User: The target is ribonuclease P protein component 4 from Candidatus Thorarchaeota.

Target sequence: MSKRSHPRVKAKRLAEVRVEILWEQAKKAIKSGRPEIARQQMFSARKIAQRTRTKLPQHINRRVCRSCGSILVPGDNCRVRVRHNRSKHLAVTCLNCGRVKRYDINK

Starting antibody Fv, numbered sequentially along each chain: VH: QITLKESGPTLVKPTQTLTLTCTFSGFSMEEDDAGISWIRQPPGKALEWLALIDDDDYTKNNPSLKSRLTVTKDTSKNQVVLTMTNMDPVDTATYYCARRGPDSGLDYWGQGTLVTVSS VL: DIQMTQSPSSLSTSVGDRVTITCRASQGIWNALAWYQQKPGKAPKLLIYEASSLQSGVASRFSGSGSGTDFTFTISSLQPEDVATYFCQQRFQMPYTFGQGTKLEIK

Predicted starting complex, target first:
Amino acid sequence: MSKRSHPRVKAKRLAEVRVEILWEQAKKAIKSGRPEIARQQMFSARKIAQRTRTKLPQHINRRVCRSCGSILVPGDNCRVRVRHNRSKHLAVTCLNCGRVKRYDINK
Amino acid sequence: QITLKESGPTLVKPTQTLTLTCTFSGFSMEEDDAGISWIRQPPGKALEWLALIDDDDYTKNNPSLKSRLTVTKDTSKNQVVLTMTNMDPVDTATYYCARRGPDSGLDYWGQGTLVTVSS
Amino acid sequence: DIQMTQSPSSLSTSVGDRVTITCRASQGIWNALAWYQQKPGKAPKLLIYEASSLQSGVASRFSGSGSGTDFTFTISSLQPEDVATYFCQQRFQMPYTFGQGTKLEIK
Repeated sequence: MSKRSHPRVKAKRLAEVRVEILWEQAKKAIKSGRPEIARQQMFSARKIAQRTRTKLPQHINRRVCRSCGSILVPGDNCRVRVRHNRSKHLAVTCLNCGRVKRYDINK
Repeated sequence: QITLKESGPTLVKPTQTLTLTCTFSGFSMEEDDAGISWIRQPPGKALEWLALIDDDDYTKNNPSLKSRLTVTKDTSKNQVVLTMTNMDPVDTATYYCARRGPDSGLDYWGQGTLVTVSS
Repeated sequence: DIQMTQSPSSLSTSVGDRVTITCRASQGIWNALAWYQQKPGKAPKLLIYEASSLQSGVASRFSGSGSGTDFTFTISSLQPEDVATYFCQQRFQMPYTFGQGTKLEIK
């Protein structure tokens, strides 16, 4: 044990672990047909991130609708399309609430 | 500039079918990642969301009215059509069409059309 | 259905005053909440989306906050043109229900 952790760094590491656990539980809930439980788990994960001033990891953040908290499953509850308005972009639409996330393509 | 306008009959008899057309301009449902919602407001009462249709013909209807509502679109004419069957005096309201923008909010509204249902 | 309860149902106050209106959801709705202003005989106008984001072209005296079940709408300094009825709408799940409204008047 060659190095002491700063208290803030330790709190952020714990938050990251808890968020990943909640994410695995949310995926399990989706597979068992319980999306409402998955959304509750992701609400909890977001609260943890907010309290510790951390961001949700991108692999989670891209799968959760920022507006309504739906766990996005392409071909099921979200739609992915290439659009050309103003610039070429990928549009990911949450079919629950209509929130669109845009990803620029070759900007 | 984005505009929407509702058109159709202002007086309907009970049991008849209401057909309202929303004509919009200034945006493309496909290119602007937008949908059209229908909302109504009985006189002096709260707004009630009725239905949505988007650029990919994905539709949602309020479950309390599900079997009565049909929403279709004709993108070549920039029109969305609401059909509501078996009208009753309790359906008297101002009917609005509104754009559901990419941020999920209803960001542009038509002026509304009052539909009165009476004998 | 998710019920949206606004408080107060009416409010009379003076130009320049701070106005606070609350909206409570019957269950957690993430931050999928919009605020609208409706003047007599007119269609609603979107002011706030996703609980706290100001719609383009809307005066900065309007703001929103909250997540989960409890949401607040604020006018920092009431202007004469702000006389209207204000509505919240949840966009968390269908049907996307509105609050009953808060009628705002000038003393």

Expert: All structures and binding outcomes here are computed predictions, with no experiment behind them.

User: What happens with heavy-chain S104->M plus light-chain I29->S and N31->H?

Expert: This variant scores below the start, which remains the working design. In CDR-H3, methionine lies against target C97, G98 and R99 but loses serine's hydrogen bond to the C97 backbone. Light-chain H31 keeps asparagine's bonds, and light-chain position 29 has no lasting contact either way. No single change can be blamed.

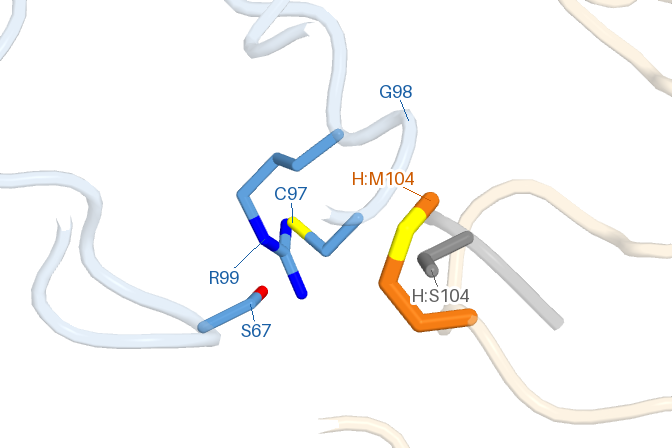
Heavy-chain S104->M near target S67, C97, G98 and R99, with the old side chain gray, the new one orange and target residues blue. These views use one predicted model apiece and draw its polar contacts as dashes; the description keeps to bonds found in a majority of the models.

User: And heavy-chain D32->S and S104->T with light-chain A32->L?

Expert: The calculation strongly disfavors them. Originally, heavy-chain D32 bonds to target N85, heavy-chain S104 to target C97, and light-chain A32 rests against target C68. The variant cannot be placed reliably, so its contacts offer no explanation.

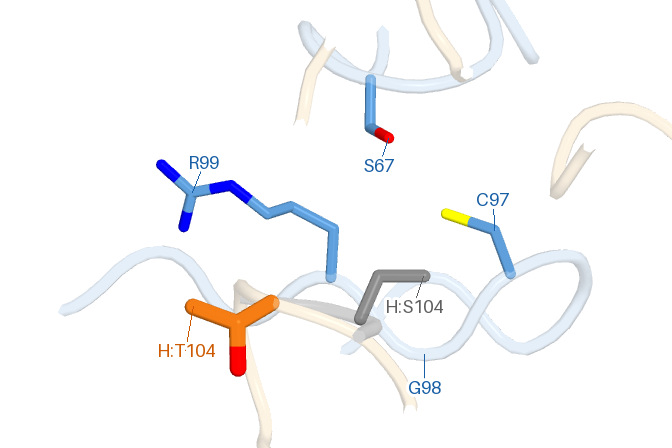
Heavy-chain S104->T, overlaid on the working design's pose, near target S67, C97, G98 and R99.

User: What about heavy-chain R100->Y?

Expert: It is expected to hurt badly. The CDR-H3 arginine rests on target G98, which tyrosine only grazes, and heavy-chain S104 loses its bond to target C97. The ring may fit this loop poorly, despite new bonds elsewhere.

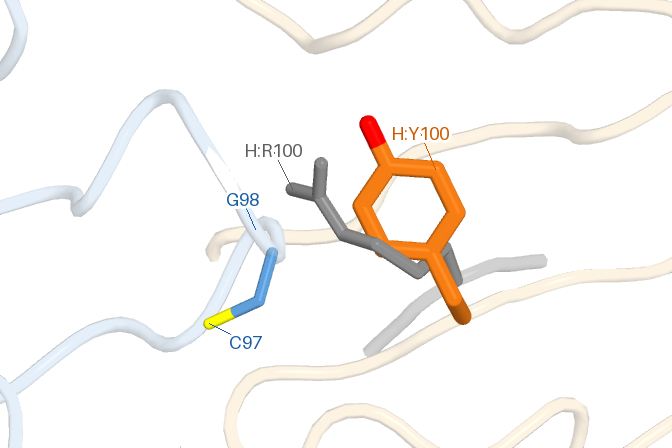
Heavy-chain R100->Y beside target C97 and G98.

User: How does heavy-chain G101->R fare?

Expert: It scores far below the working design. Glycine only brushes target G98, and the variant has no dependable pose. CDR-H3 may need glycine's small size or backbone freedom here.

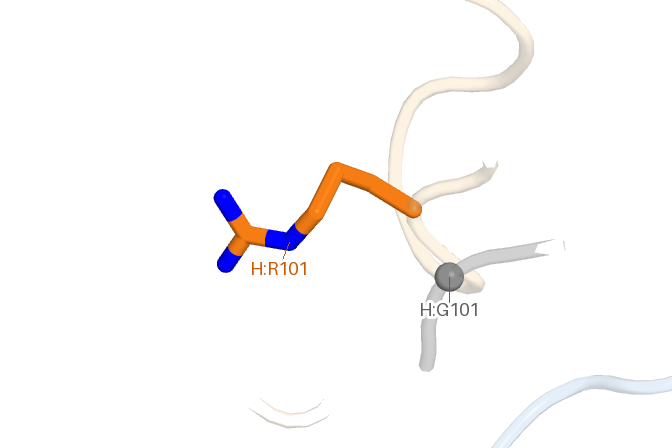
Heavy-chain G101->R, with no target residue close enough to draw.

User: What if heavy-chain D55->Y, Y58->G and R100->N come together?

Expert: The combination is disfavored. Heavy-chain position 55 trades salt bridges with target R79 and R83 for packing on R83 and a hydrogen bond to T93. The other changes give up packing on target L95 and G98, and any of these losses could contribute.

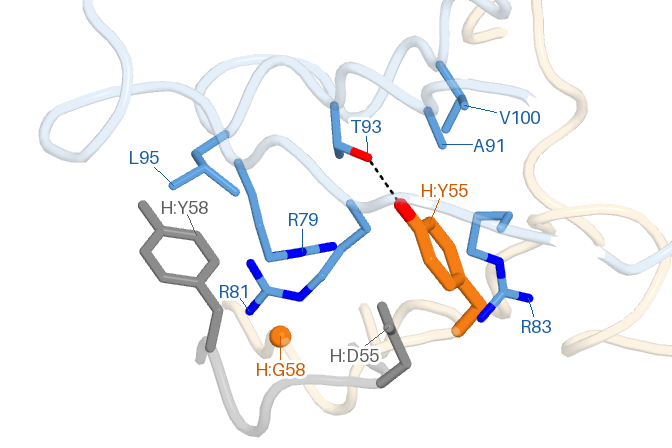
Heavy-chain D55->Y and Y58->G near target R79, R83, T93 and L95.

User: What does heavy-chain S104->E do?

Expert: It is expected to hurt greatly. Glutamate might seem a partner for target R99, which serine touches, but no reliable pose emerges. The spot beside the target C97 backbone may not accommodate a longer, charged side chain.

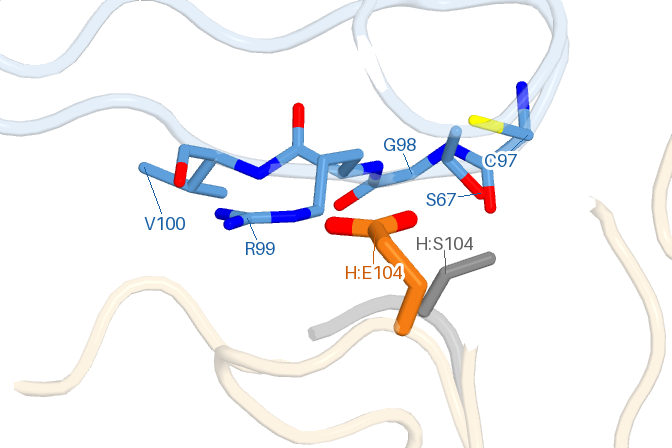
Heavy-chain S104->E, overlaid on the working design's pose, near target C97, G98 and R99.

User: And heavy-chain S104->M alone?

Expert: This scores far below the working design. Serine's fit against target C97 and R99 gives way to an uncertain pose, again suggesting limited room. The contacts do not explain why methionine costs less alongside the earlier light-chain changes.

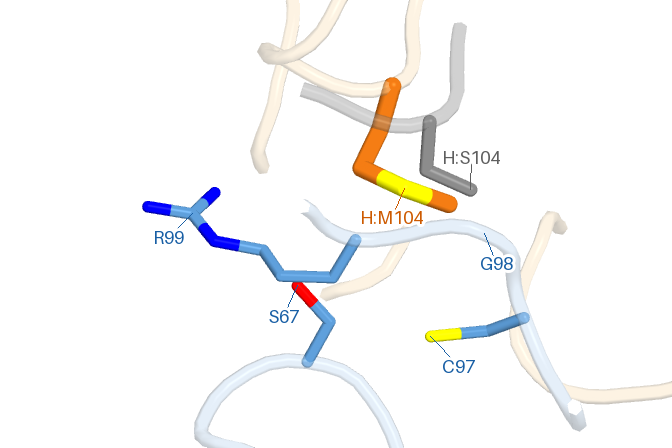
Heavy-chain S104->M near target S67, C97, G98 and R99.

User: How about heavy-chain D55->W?

Expert: It scores about level and is not kept. This CDR-H2 position loses its salt bridges to target R79 and R83, while tryptophan leans on R79. Packing may make up for the lost charge pairing.

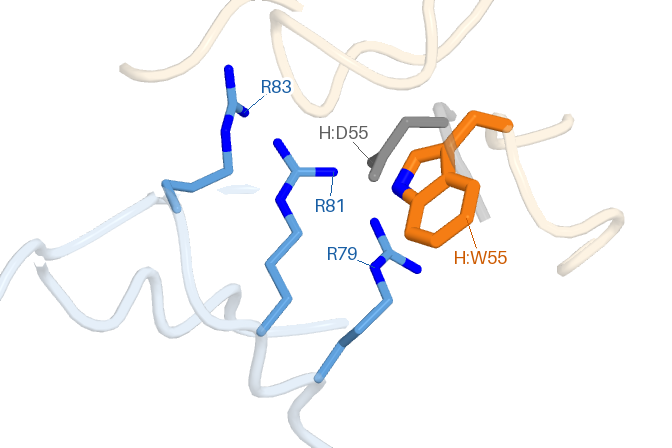
Heavy-chain D55->W beside target R79, R81 and R83.

User: What comes of heavy-chain G101->K?

Expert: The calculation disfavors it. Glycine's faint touch on target G98 is gone, lysine finds no steady partner, and the antibody shifts. As with arginine, a long, positive side chain seems unsuited to this loop position.

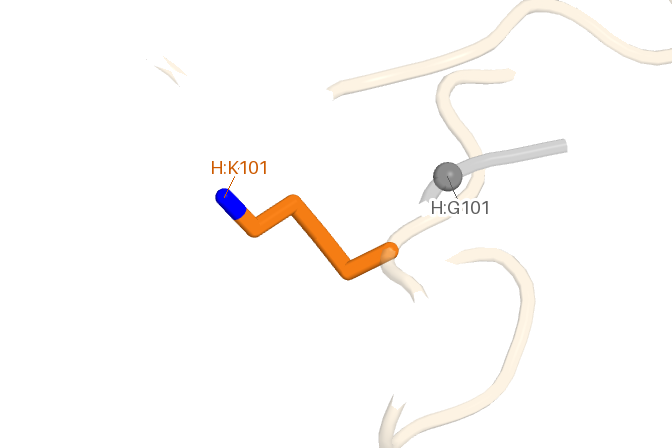
Heavy-chain G101->K, with no target residue within drawing range.

User: And heavy-chain D56->N?

Expert: This is expected to help, and it joins the working design. Asparagine still lies against target R79, but a hydrogen bond to R81 replaces the salt bridges to both arginines. The contacts do not readily explain the gain, though less crowding of negative charge beside heavy-chain D54 and D55 is one possibility.

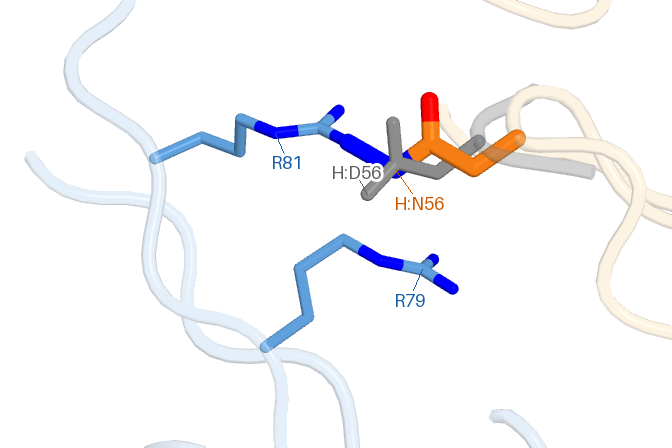
Heavy-chain D56->N beside target R79 and R81.

User: What about heavy-chain D55->S and R100->T with light-chain F92->L?

Expert: They score far below the new working design and are dropped. They remove an aspartate paired with target R79, R81 and R83, an arginine resting on target G98, and a ring against target R39 and C68. With no trustworthy pose and simultaneous changes, the cause stays open.

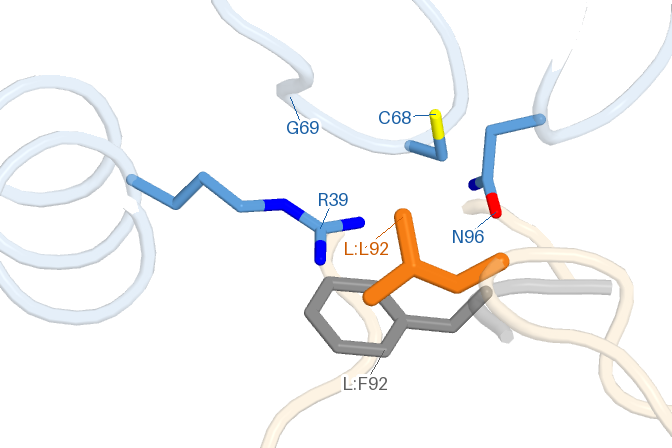
Light-chain F92->L, overlaid on the working design's pose, near target R39, C68, G69 and N96.

User: How do heavy-chain D33->Y, D103->E and S104->A fare?

Expert: The calculation favors them, and all three carry forward. In CDR-H1, tyrosine gives up salt bridges to target R83 and R102 but spreads across the target strands at R81, R83, A91, V100 and R102, hydrogen bonding to H89. An aromatic ring can lie against both arginines and nonpolar side chains.

Heavy-chain E103 keeps the salt bridge to target R99, while heavy-chain A104 still touches target C97 and R99 without serine's hydrogen bond. The broader packing is a plausible contributor, but no change is tested alone.

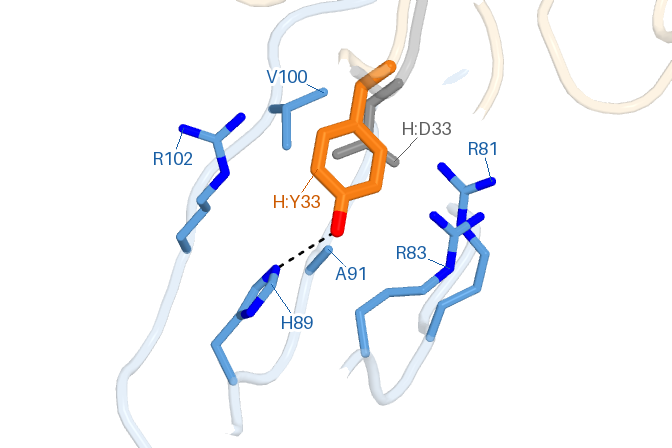
Heavy-chain D33->Y among target R81, R83, H89, A91, V100 and R102.

User: What does light-chain E50->S do?

Expert: It is expected to hurt, so glutamate stays. The CDR-L2 glutamate forms salt bridges with target R66 and R99, whereas serine scarcely reaches target S67. Both charge and reach probably matter.

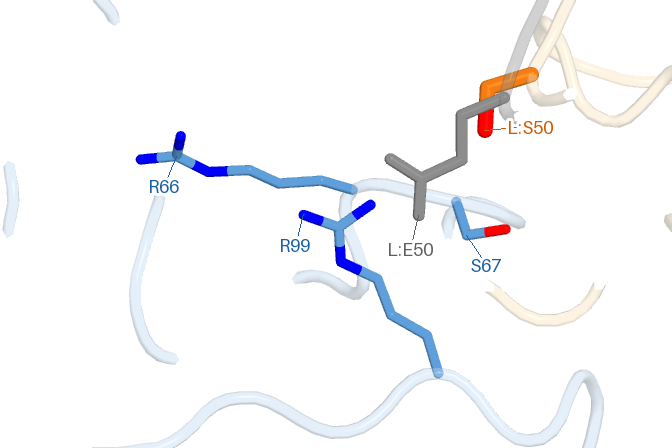
Light-chain E50->S near target R66, S67 and R99.

User: And light-chain S53->G?

Expert: The calculation is essentially indifferent, and serine stays. Its marginal contact with target R66 disappears with glycine. The salt bridge from heavy-chain E103 to target R99 also goes, suggesting that neither contact is crucial.

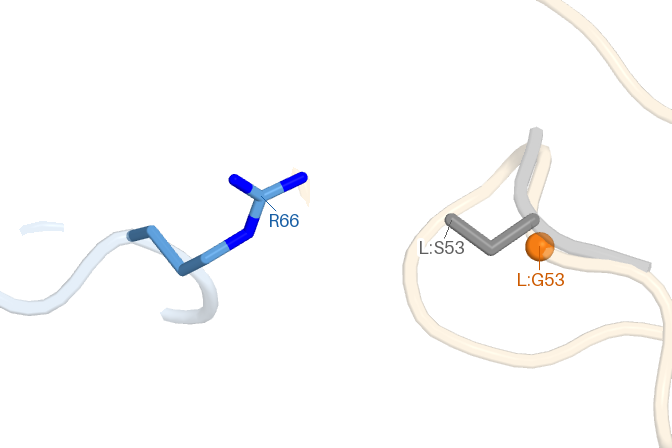
Light-chain S53->G beside target R66.

User: What about heavy-chain Y33->R and N56->D with light-chain E50->D?

Expert: This variant scores below the working design and is set aside. Heavy-chain R33 covers less of the strands than tyrosine and brings positive charge near target R79 and R83. Heavy-chain D56 regains its salt bridges, while the shorter light-chain D50 keeps target R99 but loses R66. Repulsion and lost reach are plausible costs, though the effects cannot be separated.

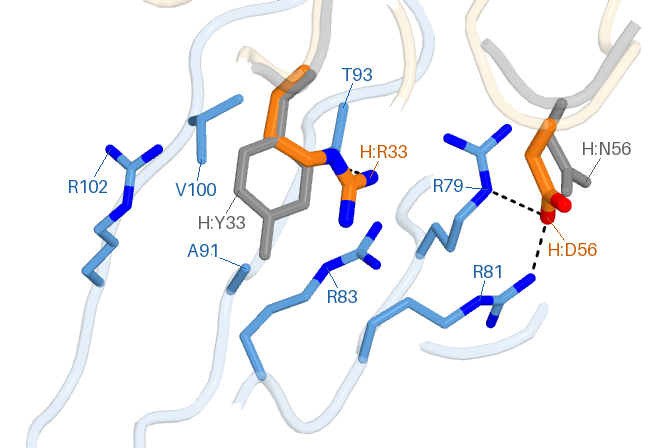
Heavy-chain Y33->R and N56->D near target R79, R81, R83, T93 and V100.

User: How does light-chain N31->Y fare?

Expert: It scores above the working design and is kept. The CDR-L1 asparagine hydrogen bonds to target R46 and the backbone of R66 and S67. Tyrosine instead lies against the target helix at F43 and R46 and bonds to Q50, while light-chain framework S67 gains contacts with target F43 and K47. Fuller coverage of the helix appears to outweigh the lost bonds.

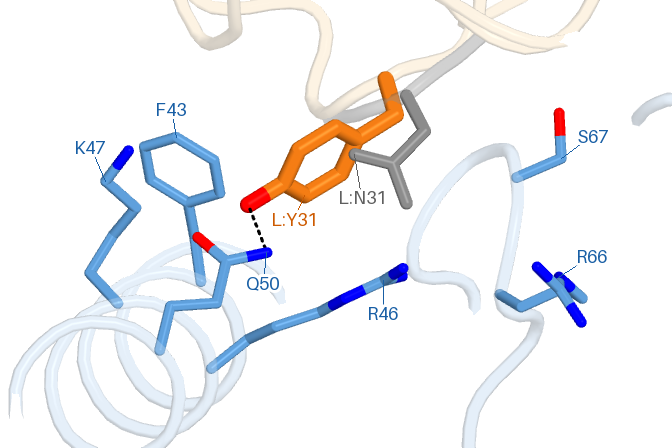
Light-chain N31->Y near target F43, R46, K47, Q50, R66 and S67.

User: Which design comes out best overall?

Expert: The one carrying heavy-chain D33->Y, D56->N, D103->E and S104->A with light-chain N31->Y. It scores far above the start, and its interface is predicted with confidence.

Final sequence: VH: QITLKESGPTLVKPTQTLTLTCTFSGFSMEEDYAGISWIRQPPGKALEWLALIDDNDYTKNNPSLKSRLTVTKDTSKNQVVLTMTNMDPVDTATYYCARRGPEAGLDYWGQGTLVTVSS VL: DIQMTQSPSSLSTSVGDRVTITCRASQGIWYALAWYQQKPGKAPKLLIYEASSLQSGVASRFSGSGSGTDFTFTISSLQPEDVATYFCQQRFQMPYTFGQGTKLEIK

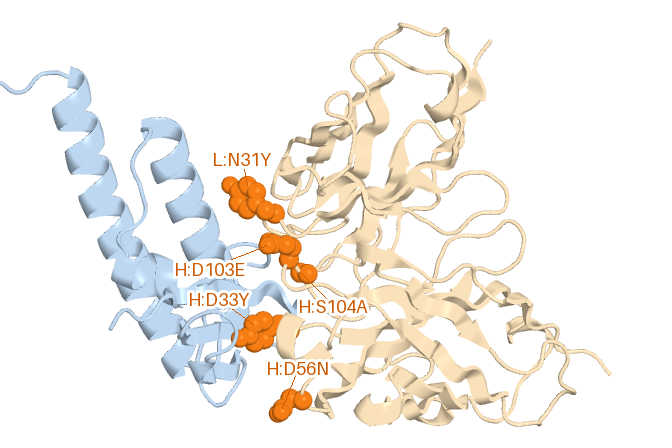
The whole final complex, with the target pale blue, the antibody pale orange and side chains that differ from the start as orange spheres.

User: What does this target want from a binder?

Expert: The predictions favor aromatic packing on this arginine-rich surface, supported by well-placed acids. Tyrosine suits light-chain position 31 against the helix and, on evidence from combined changes, heavy-chain position 33 across the strands. Light-chain W30 and F92 and heavy-chain Y58 add further packing, though none is tested alone.

Light-chain E50 is favored for reaching target R66 and R99. Heavy-chain D54 and D55 pair with target R79 and R81, yet not every acid is needed: heavy-chain position 55 tolerates tryptophan, and 56 scores higher as neutral asparagine.

In CDR-H3, the calculation favors keeping heavy-chain R100 against target G98, glycine at heavy-chain 101, and a small serine or alanine at heavy-chain 104. It disfavors long side chains at those last two positions, removing the acid at light-chain 50 and, more tentatively, placing positive charge at heavy-chain 33 among the target's arginines.